# Substitutions in an antibody Fv against a CBS domain-containing protein

The target, a CBS domain-containing protein from Alphaproteobacteria: MNIAQIIAHRDAGVVTCRADHSVAEAVALLRAHQIGAMPVVDETGAVQGIFSERDVIRCLDELGADALSAPVSDAMTSPPVTASPQMSEPEALGLMTMRRIRHLPVVENGRMIDFVSIGDLVKAHIDQIEQEASEMRNYIRSA

The starting antibody Fv: VH: QVQLQESGPGLVEPSGTLSLTCAVSGGSVSSGVASTWVRQTPGTGLEWIGEIFNEGGANYNPSLKSRVTISVDKSKNQFSLKLSSVIAADTAAYYCARTSPRRWTLEYWGQGTLVTVSS VL: DIQMTQSPSSLSASVGDRVSITCRASQNIEKFFNWYQQKPGKAPKLLINAGTRLQSGVPSRVSGSGSGTDFTLTISSLQSEDFATYYCQQSASTPYTFGQGTKVEIK

A model of the two together, with the target as the first chain:
Amino acid sequence: MNIAQIIAHRDAGVVTCRADHSVAEAVALLRAHQIGAMPVVDETGAVQGIFSERDVIRCLDELGADALSAPVSDAMTSPPVTASPQMSEPEALGLMTMRRIRHLPVVENGRMIDFVSIGDLVKAHIDQIEQEASEMRNYIRSA
Amino acid sequence: QVQLQESGPGLVEPSGTLSLTCAVSGGSVSSGVASTWVRQTPGTGLEWIGEIFNEGGANYNPSLKSRVTISVDKSKNQFSLKLSSVIAADTAAYYCARTSPRRWTLEYWGQGTLVTVSS
Amino acid sequence: DIQMTQSPSSLSASVGDRVSITCRASQNIEKFFNWYQQKPGKAPKLLINAGTRLQSGVPSRVSGSGSGTDFTLTISSLQSEDFATYYCQQSASTPYTFGQGTKVEIK
């Protein structure tokens, strides 16, 4: 299974922010949409970085209250680690584990087309195992 | 704000174990940031030794992997380096550094400590 | 391992000169690339991350460019505090290798 197959049926509309937003503004977006991370994109849709709750915690640890007035570009994870639609699900999970990241922008032709979490990929993996187990049970019954 | 300081013996006998500690102040060793060791010689320049993540797991330079261990002591707010079976080529300045997953960089460095391997 | 090759290994220059240092990666590392400055007896100091992004407190005469395999550090008008050794580093794949360094000396 590759990333293209995993994202084929997902809802449109990834919440994003801009590099020149303040950290406070970006936190408000995370809270309003009940999400832990979002991609930072430019006007062309190119991913500049990833902004997450973990980035907020790190900024607060290092800068104190001054973190909230800093631009997102100073707090975000950059450069972003990204996936192509052709990347396999095991490769994507391996990459996320090795680099200690929880979200992966999916990029095609220089533009982000989706934003997947480690939970999205784990669920897809579990669903595939459950489907294979169901098919094996059906084979045994029919044999 | 975050400050790192190396400590440990400056002289180690061949075949012995090099052992260094990095004290962290102005921040927590357990904040989810990777703790890193780098060494430097005039002949080989800067060499990344390895890193340890607070949640477990470590990555080591393959050239040193059989001899190197990095560990964290959360109660002392410290992390450490052990390099076993040392040889003269292990003589170097050793730096501790803090890796940030946010930027893939070594933002904070200790002042460095020279370790000489000599009989 | 990804090899990082800096050029030149040293250069002599005067205050006011424009200098450029190049670094080449043995494979595509996108923008997973950093520049450090080191003065004698001091730890390296991060100047640039992601190939082009200046760290806070780094003067605007310092700039970085490049992506993929070829990266350049430029100092547009050299000052006395810029005489140091400069190192590139890739952050794409462990071990996170450094270039051999470029020493910038007073002429």

The target site comprised helical residues Arg54, Asp55, Arg58, Ser73 to Ala75, Met98 and Arg99, and loop residues Met76 to Val81, Arg100 and Ile101. Initially, CDR-H3 lay along the stretch from Asp74 to Val81, CDR-H2 met Arg100, and CDR-L3 met Arg99.

Every structure and every gain or loss described here was a computational estimate, not a measurement. Each mutant was built on, and compared with, the best design so far, called the reference. Residues are numbered sequentially along each chain.

## Heavy-chain p.Gly56Ala

With p.Gly56Ala installed, the Fv was predicted to be a far inferior binder. In CDR-H2, the Gly56 backbone had hydrogen-bonded to target Arg100, whereas the mutant could not be placed reliably. Glycine allows backbone angles that alanine disfavors, so the added methyl may have distorted the loop.

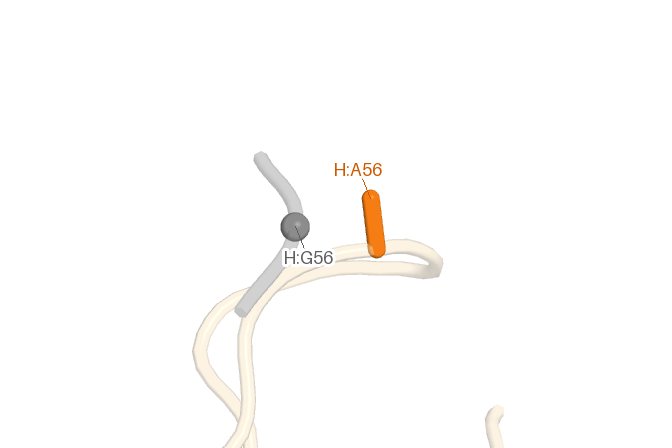
Heavy-chain p.Gly56Ala laid onto the reference pose, with no target residue near enough to draw; close-ups show old side chains in gray, new ones in orange and target residues in blue. Here and below, any dashes link polar atoms that lie close in one sampled model; the discussion ignores those that don't recur across predictions.

## Light-chain p.Glu30Gln and p.Ser91Thr

Owing to p.Glu30Gln and p.Ser91Thr together, the modelled complex strengthened, and this mutant became the reference. In CDR-L1, Gln30 grazed target Thr82, where glutamate had made no lasting contact. In CDR-L3, Thr91 kept serine's backbone hydrogen bond to target Arg99.

Elsewhere, heavy-chain Asn59 gained a hydrogen bond to the target backbone at Met98, as did heavy-chain Arg103 at Ser73 and Met76. Heavy-chain Arg98 lost its salt bridge to target Asp61, but heavy-chain Glu107 escaped the like charge of target Glu62. The interface apparently resettled, and neither substitution could be credited alone.

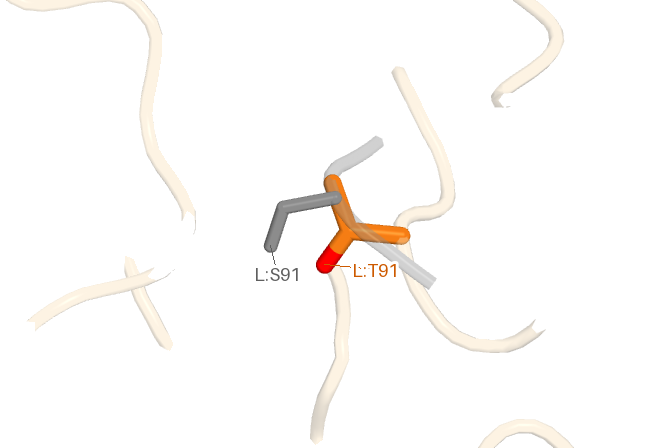
Light-chain p.Ser91Thr, with no target residue close enough to show.

## Heavy-chain p.Pro101Thr and p.Trp104Arg

The p.Pro101Thr and p.Trp104Arg changes in CDR-H3 seemed to hurt predicted binding badly, leaving no dependable pose. Pro101 had rested against target Arg58. Trp104 had contacted target Thr77, Pro79, Val81, Arg99 and Ile101 while hydrogen-bonding to the Pro79 backbone. Arginine probably suited this largely nonpolar patch poorly, although losing the rigid proline could also have mattered.

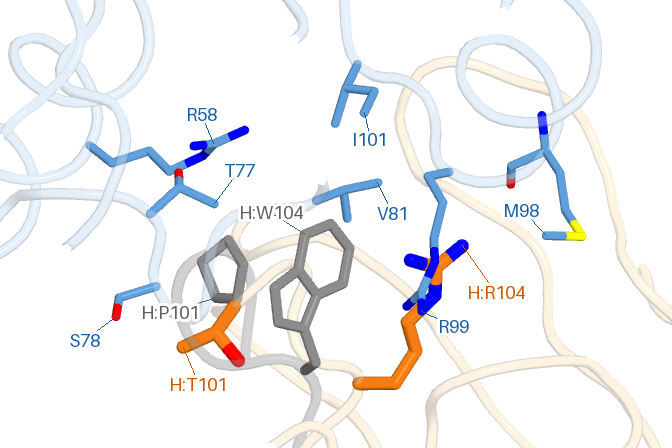
Heavy-chain p.Pro101Thr and p.Trp104Arg laid onto the reference pose, near target Arg58, Thr77, Val81, Arg99 and Ile101.

## Heavy-chain p.Gly57Asn

The p.Gly57Asn variant lost predicted affinity. Gly57 in CDR-H2 had brushed target Arg100, while asparagine made no persistent contact. So small a difference hardly explained the result; the loop may have needed glycine's flexibility.

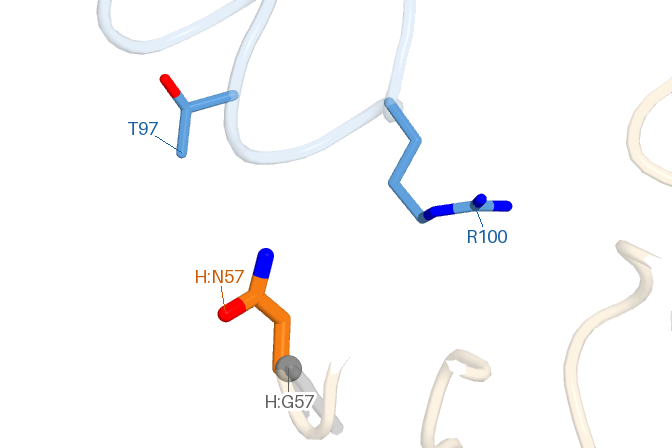
Heavy-chain p.Gly57Asn beside target Thr97 and Arg100.

## Heavy-chain p.Arg102Glu and p.Arg103Phe

With p.Arg102Glu and p.Arg103Phe installed, the Fv was computed to be a much poorer binder, with no credible placement. In CDR-H3, Arg102 had formed a salt bridge with target Glu62, hydrogen-bonded to the Asp74 backbone, lain against Ala75 and Met76, and paired backbones with Ser78. Arg103 had hydrogen-bonded to the target backbone at Ser73 and Met76. Neither new side chain could donate such bonds, and glutamate may also have been repelled by target Glu62.

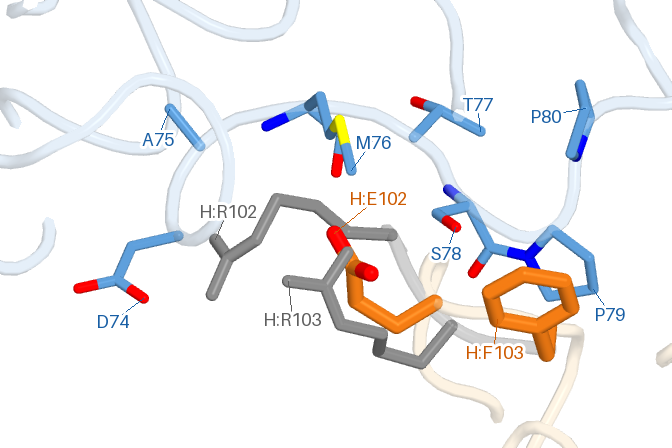
Heavy-chain p.Arg102Glu and p.Arg103Phe laid onto the reference pose, along target Asp74 to Pro80.

## Heavy-chain p.Arg102Leu

Owing to p.Arg102Leu, the modelled complex weakened. Leucine retained the packing against target Ala75 and Met76 and the backbone pairing with Ser78, but lost the Glu62 salt bridge and the hydrogen bond to Asp74. This suggested that packing could not replace a polar side chain here.

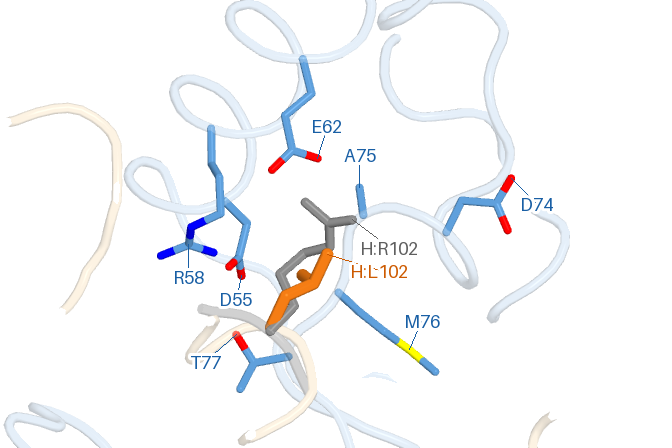
Heavy-chain p.Arg102Leu among target Arg58, Glu62 and Asp74 to Thr77.

## Heavy-chain p.Phe53Asp

The p.Phe53Asp change seemed to help predicted binding, and it was carried into the new reference. Phe53 in CDR-H2 had simply leaned against target Arg100; aspartate kept that contact and added a salt bridge. Heavy-chain Glu51 also gained packing and a salt bridge with that arginine, and heavy-chain Gly57 gained a backbone hydrogen bond to it. A small acidic side chain probably both complemented the positive charge and let the loop close around it.

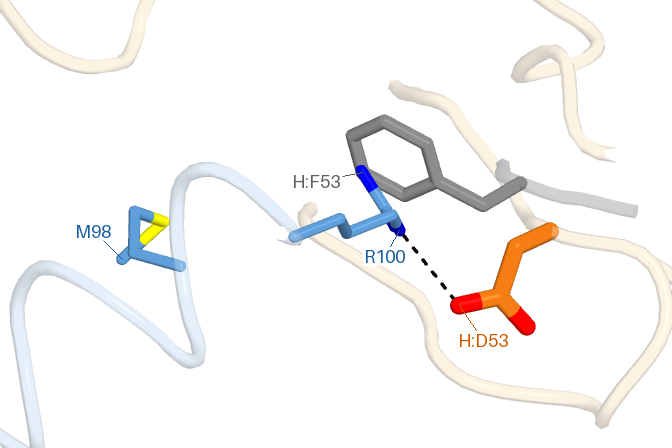
Heavy-chain p.Phe53Asp with target Met98 and Arg100.

## Heavy-chain p.Pro101Thr and light-chain p.Ala92Tyr

The variant carrying heavy-chain p.Pro101Thr and light-chain p.Ala92Tyr lost much of its predicted affinity. Threonine gave up proline's packing against target Arg58 and only skimmed Thr77. Tyr92 in CDR-L3 preserved the backbone hydrogen bond to target Arg99, but its ring added nothing. Heavy-chain Arg102 gained packing against target Met76, while heavy-chain Asn59 lost its packing against target Met98. A looser CDR-H3 or a crowded CDR-L3 could have been responsible.

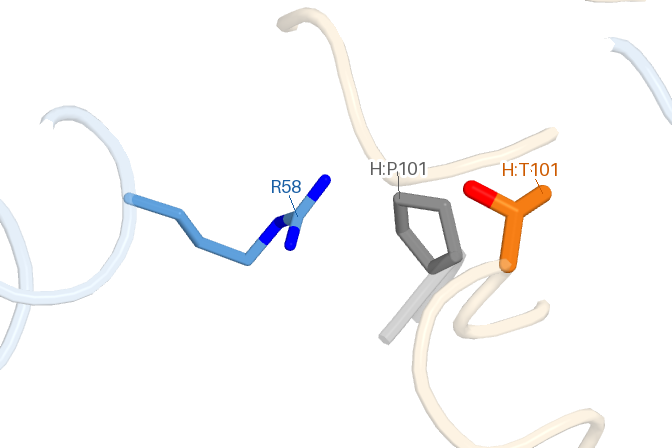
Heavy-chain p.Pro101Thr next to target Arg58.

## Light-chain p.Phe32Trp

With p.Phe32Trp installed, the Fv was expected to bind far less well, and its position became uncertain. Phe32 in CDR-L1 had nestled against target Pro79, Val81 and Arg99. The larger indole ring may not have fitted that space.

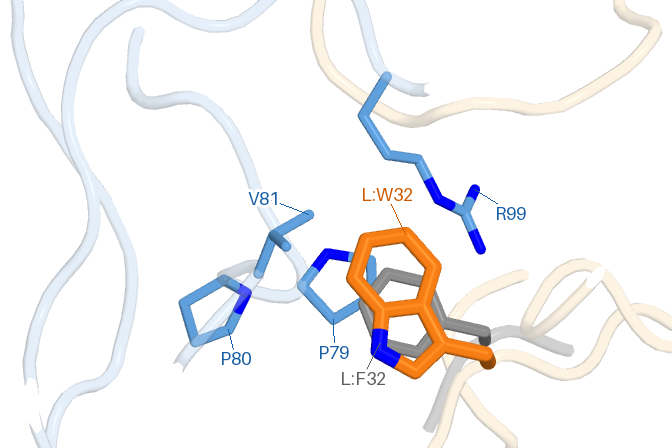
Light-chain p.Phe32Trp facing target Pro79, Pro80, Val81 and Arg99.

## Light-chain p.Phe32Ile

Owing to p.Phe32Ile, the predicted complex weakened sharply, again without a trustworthy pose. Isoleucine is hydrophobic but branched, and lacks the flat face that phenylalanine had offered target Pro79, Val81 and Arg99. Since tryptophan also fared badly, shape appeared to matter beyond hydrophobicity.

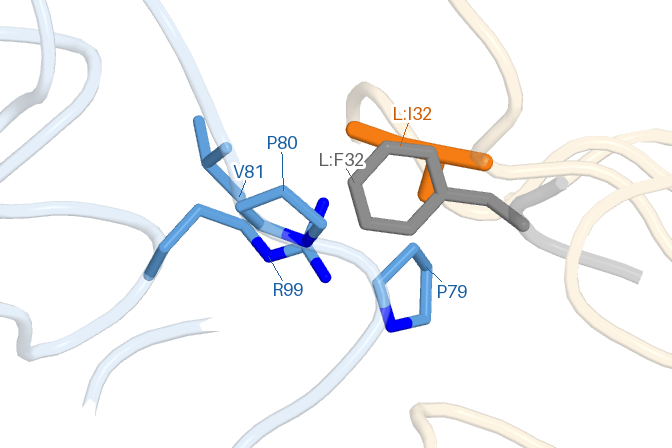
Light-chain p.Phe32Ile facing target Pro79, Pro80, Val81 and Arg99.

## Heavy-chain p.Trp104Glu and light-chain p.Ala92Tyr

The heavy-chain p.Trp104Glu and light-chain p.Ala92Tyr changes seemed to hurt predicted binding severely, and no convincing complex emerged. Glutamate put a charge where tryptophan had covered target Pro79, Val81 and Ile101, probably a costly exchange. Tyrosine, replacing an alanine whose backbone had bonded to target Arg99, may have contributed too.

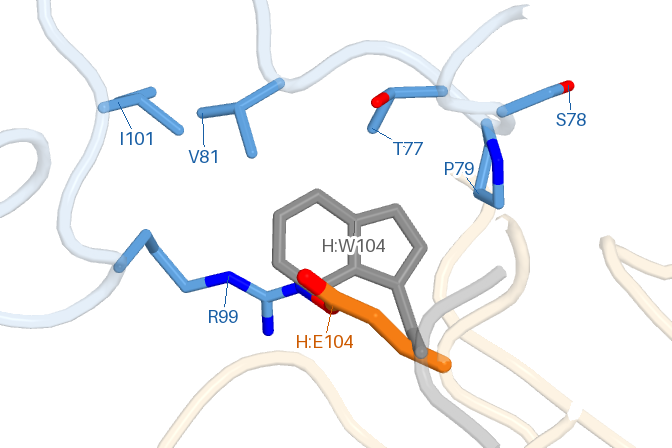
Heavy-chain p.Trp104Glu near target Thr77, Pro79, Val81, Arg99 and Ile101.

## Heavy-chain p.Trp104Met and light-chain p.Phe32Tyr

The variant with heavy-chain p.Trp104Met and light-chain p.Phe32Tyr suffered a large loss of computed affinity and had no well-defined pose. Both original rings had contacted target Pro79, Val81 and Arg99. Methionine lacks tryptophan's breadth and hydrogen-bond donor, while tyrosine adds a hydroxyl to an apparently snug site. Either could have accounted for the loss.

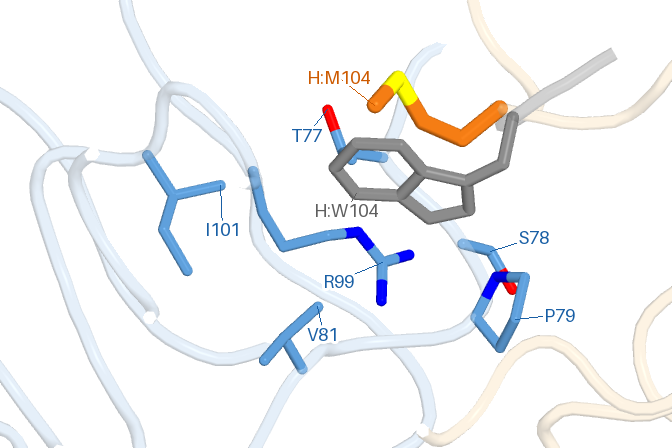
Heavy-chain p.Trp104Met near target Thr77, Pro79, Val81, Arg99 and Ile101.

## Light-chain p.Thr91Asp

With p.Thr91Asp installed, the Fv was predicted to be a far weaker binder and could not be positioned with assurance. Serine and threonine had both bonded to target Arg99 through their backbone, so a nearby arginine did not guarantee an acidic side chain a partner. The carboxylate may instead have been buried unfavorably.

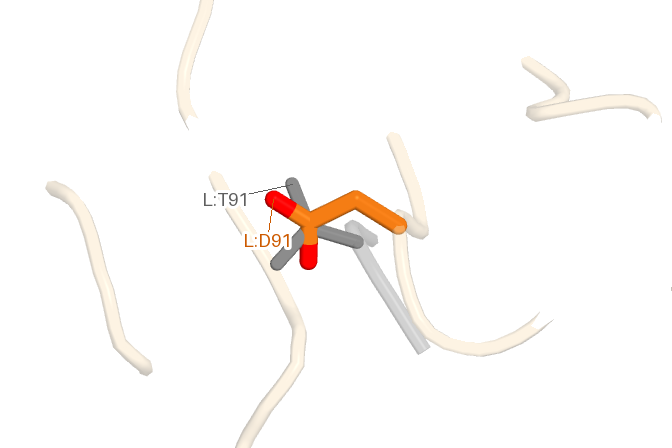
Light-chain p.Thr91Asp, with no target residue within drawing range.

## Heavy-chain p.Arg102Lys and light-chain p.Arg53Pro

Owing to heavy-chain p.Arg102Lys and light-chain p.Arg53Pro, the modelled complex weakened greatly. Lysine kept the hydrogen bonds to target Asp74 and Ser78 and lay against Asp74 and Ala75, but lost the Glu62 salt bridge and Arg58 packing. In CDR-L2, proline abolished arginine's faint contact with target Asp74 and may have strained the loop. Heavy-chain Asn59 also lost its hydrogen bond to target Met98. The two substitutions' effects could not be separated.

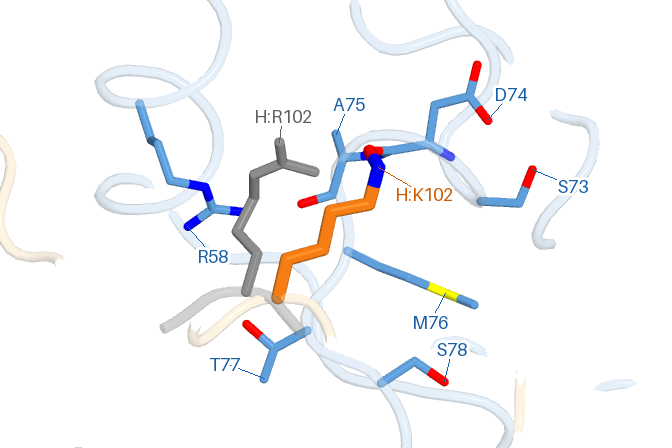
Heavy-chain p.Arg102Lys with target Arg58 and Ser73 to Ser78.

## Heavy-chain p.Gly32Asp and p.Arg102Asn

The p.Gly32Asp and p.Arg102Asn changes seemed to help predicted binding, and both were kept. In CDR-H1, Asp32 just reached target Arg54, where glycine had made no stable contact. Asn102 gave up the salt bridge to target Glu62, shifted its hydrogen bond from the Asp74 backbone to that of Met76, and exchanged Ala75 packing for Thr77. Its contacts with target Arg58 and Ser78 remained. Heavy-chain Glu51 and Asn59 lost packing against target Arg100 and Met98, respectively.

The Glu62 salt bridge was therefore dispensable in this combination. Unlike leucine, asparagine could still hydrogen-bond through its side chain, and the shift toward negative charge may have suited target Arg54 and Arg58. Neither substitution was tested alone.

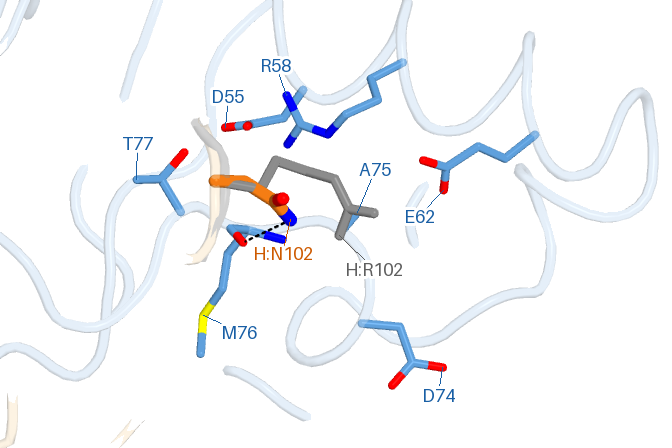
Heavy-chain p.Arg102Asn among target Asp55, Arg58, Glu62 and Asp74 to Thr77.

## The resulting design

This last mutant was the best overall, predicted to bind far better than the start through a confidently modelled interface. It carried heavy-chain p.Gly32Asp, p.Phe53Asp and p.Arg102Asn, and light-chain p.Glu30Gln and p.Ser91Thr.

Its sequence: VH: QVQLQESGPGLVEPSGTLSLTCAVSGGSVSSDVASTWVRQTPGTGLEWIGEIDNEGGANYNPSLKSRVTISVDKSKNQFSLKLSSVIAADTAAYYCARTSPNRWTLEYWGQGTLVTVSS VL: DIQMTQSPSSLSASVGDRVSITCRASQNIQKFFNWYQQKPGKAPKLLINAGTRLQSGVPSRVSGSGSGTDFTLTISSLQSEDFATYYCQQTASTPYTFGQGTKVEIK

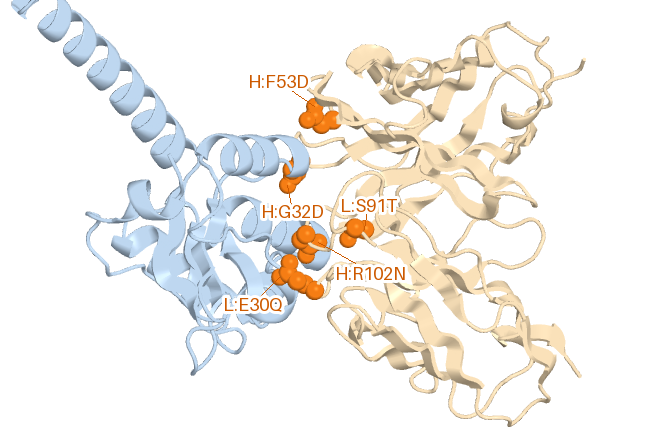
The whole final complex, with the target pale blue, the binder pale orange and side chains differing from the start as orange spheres.

## What this target wanted from a binder

The predictions favored aromatic cover for target Pro79, Val81 and Arg99, supplied by heavy-chain Trp104 and light-chain Phe32. Around target Arg100 they favored the acidic side chains of heavy-chain Glu51 and Asp53, with glycines at heavy-chain 56 and 57.

The exposed target backbone from Ser73 to Ser78 was best met by hydrogen-bond donors, heavy-chain Asn102 and Arg103. Heavy-chain Asn59 bonded to the target Met98 backbone, light-chain Arg53 formed a salt bridge with target Asp74, and a small neutral residue at light-chain 91 held target Arg99 through its backbone.

The predictions disfavored enlarging either CDR-H2 glycine, leucine at heavy-chain 102, aspartate at light-chain 91, and every replacement tried for light-chain Phe32. Mutants that replaced heavy-chain Pro101, Arg103 or Trp104, or light-chain Arg53 or Ala92, also fared much worse, although each carried a second substitution that may have contributed.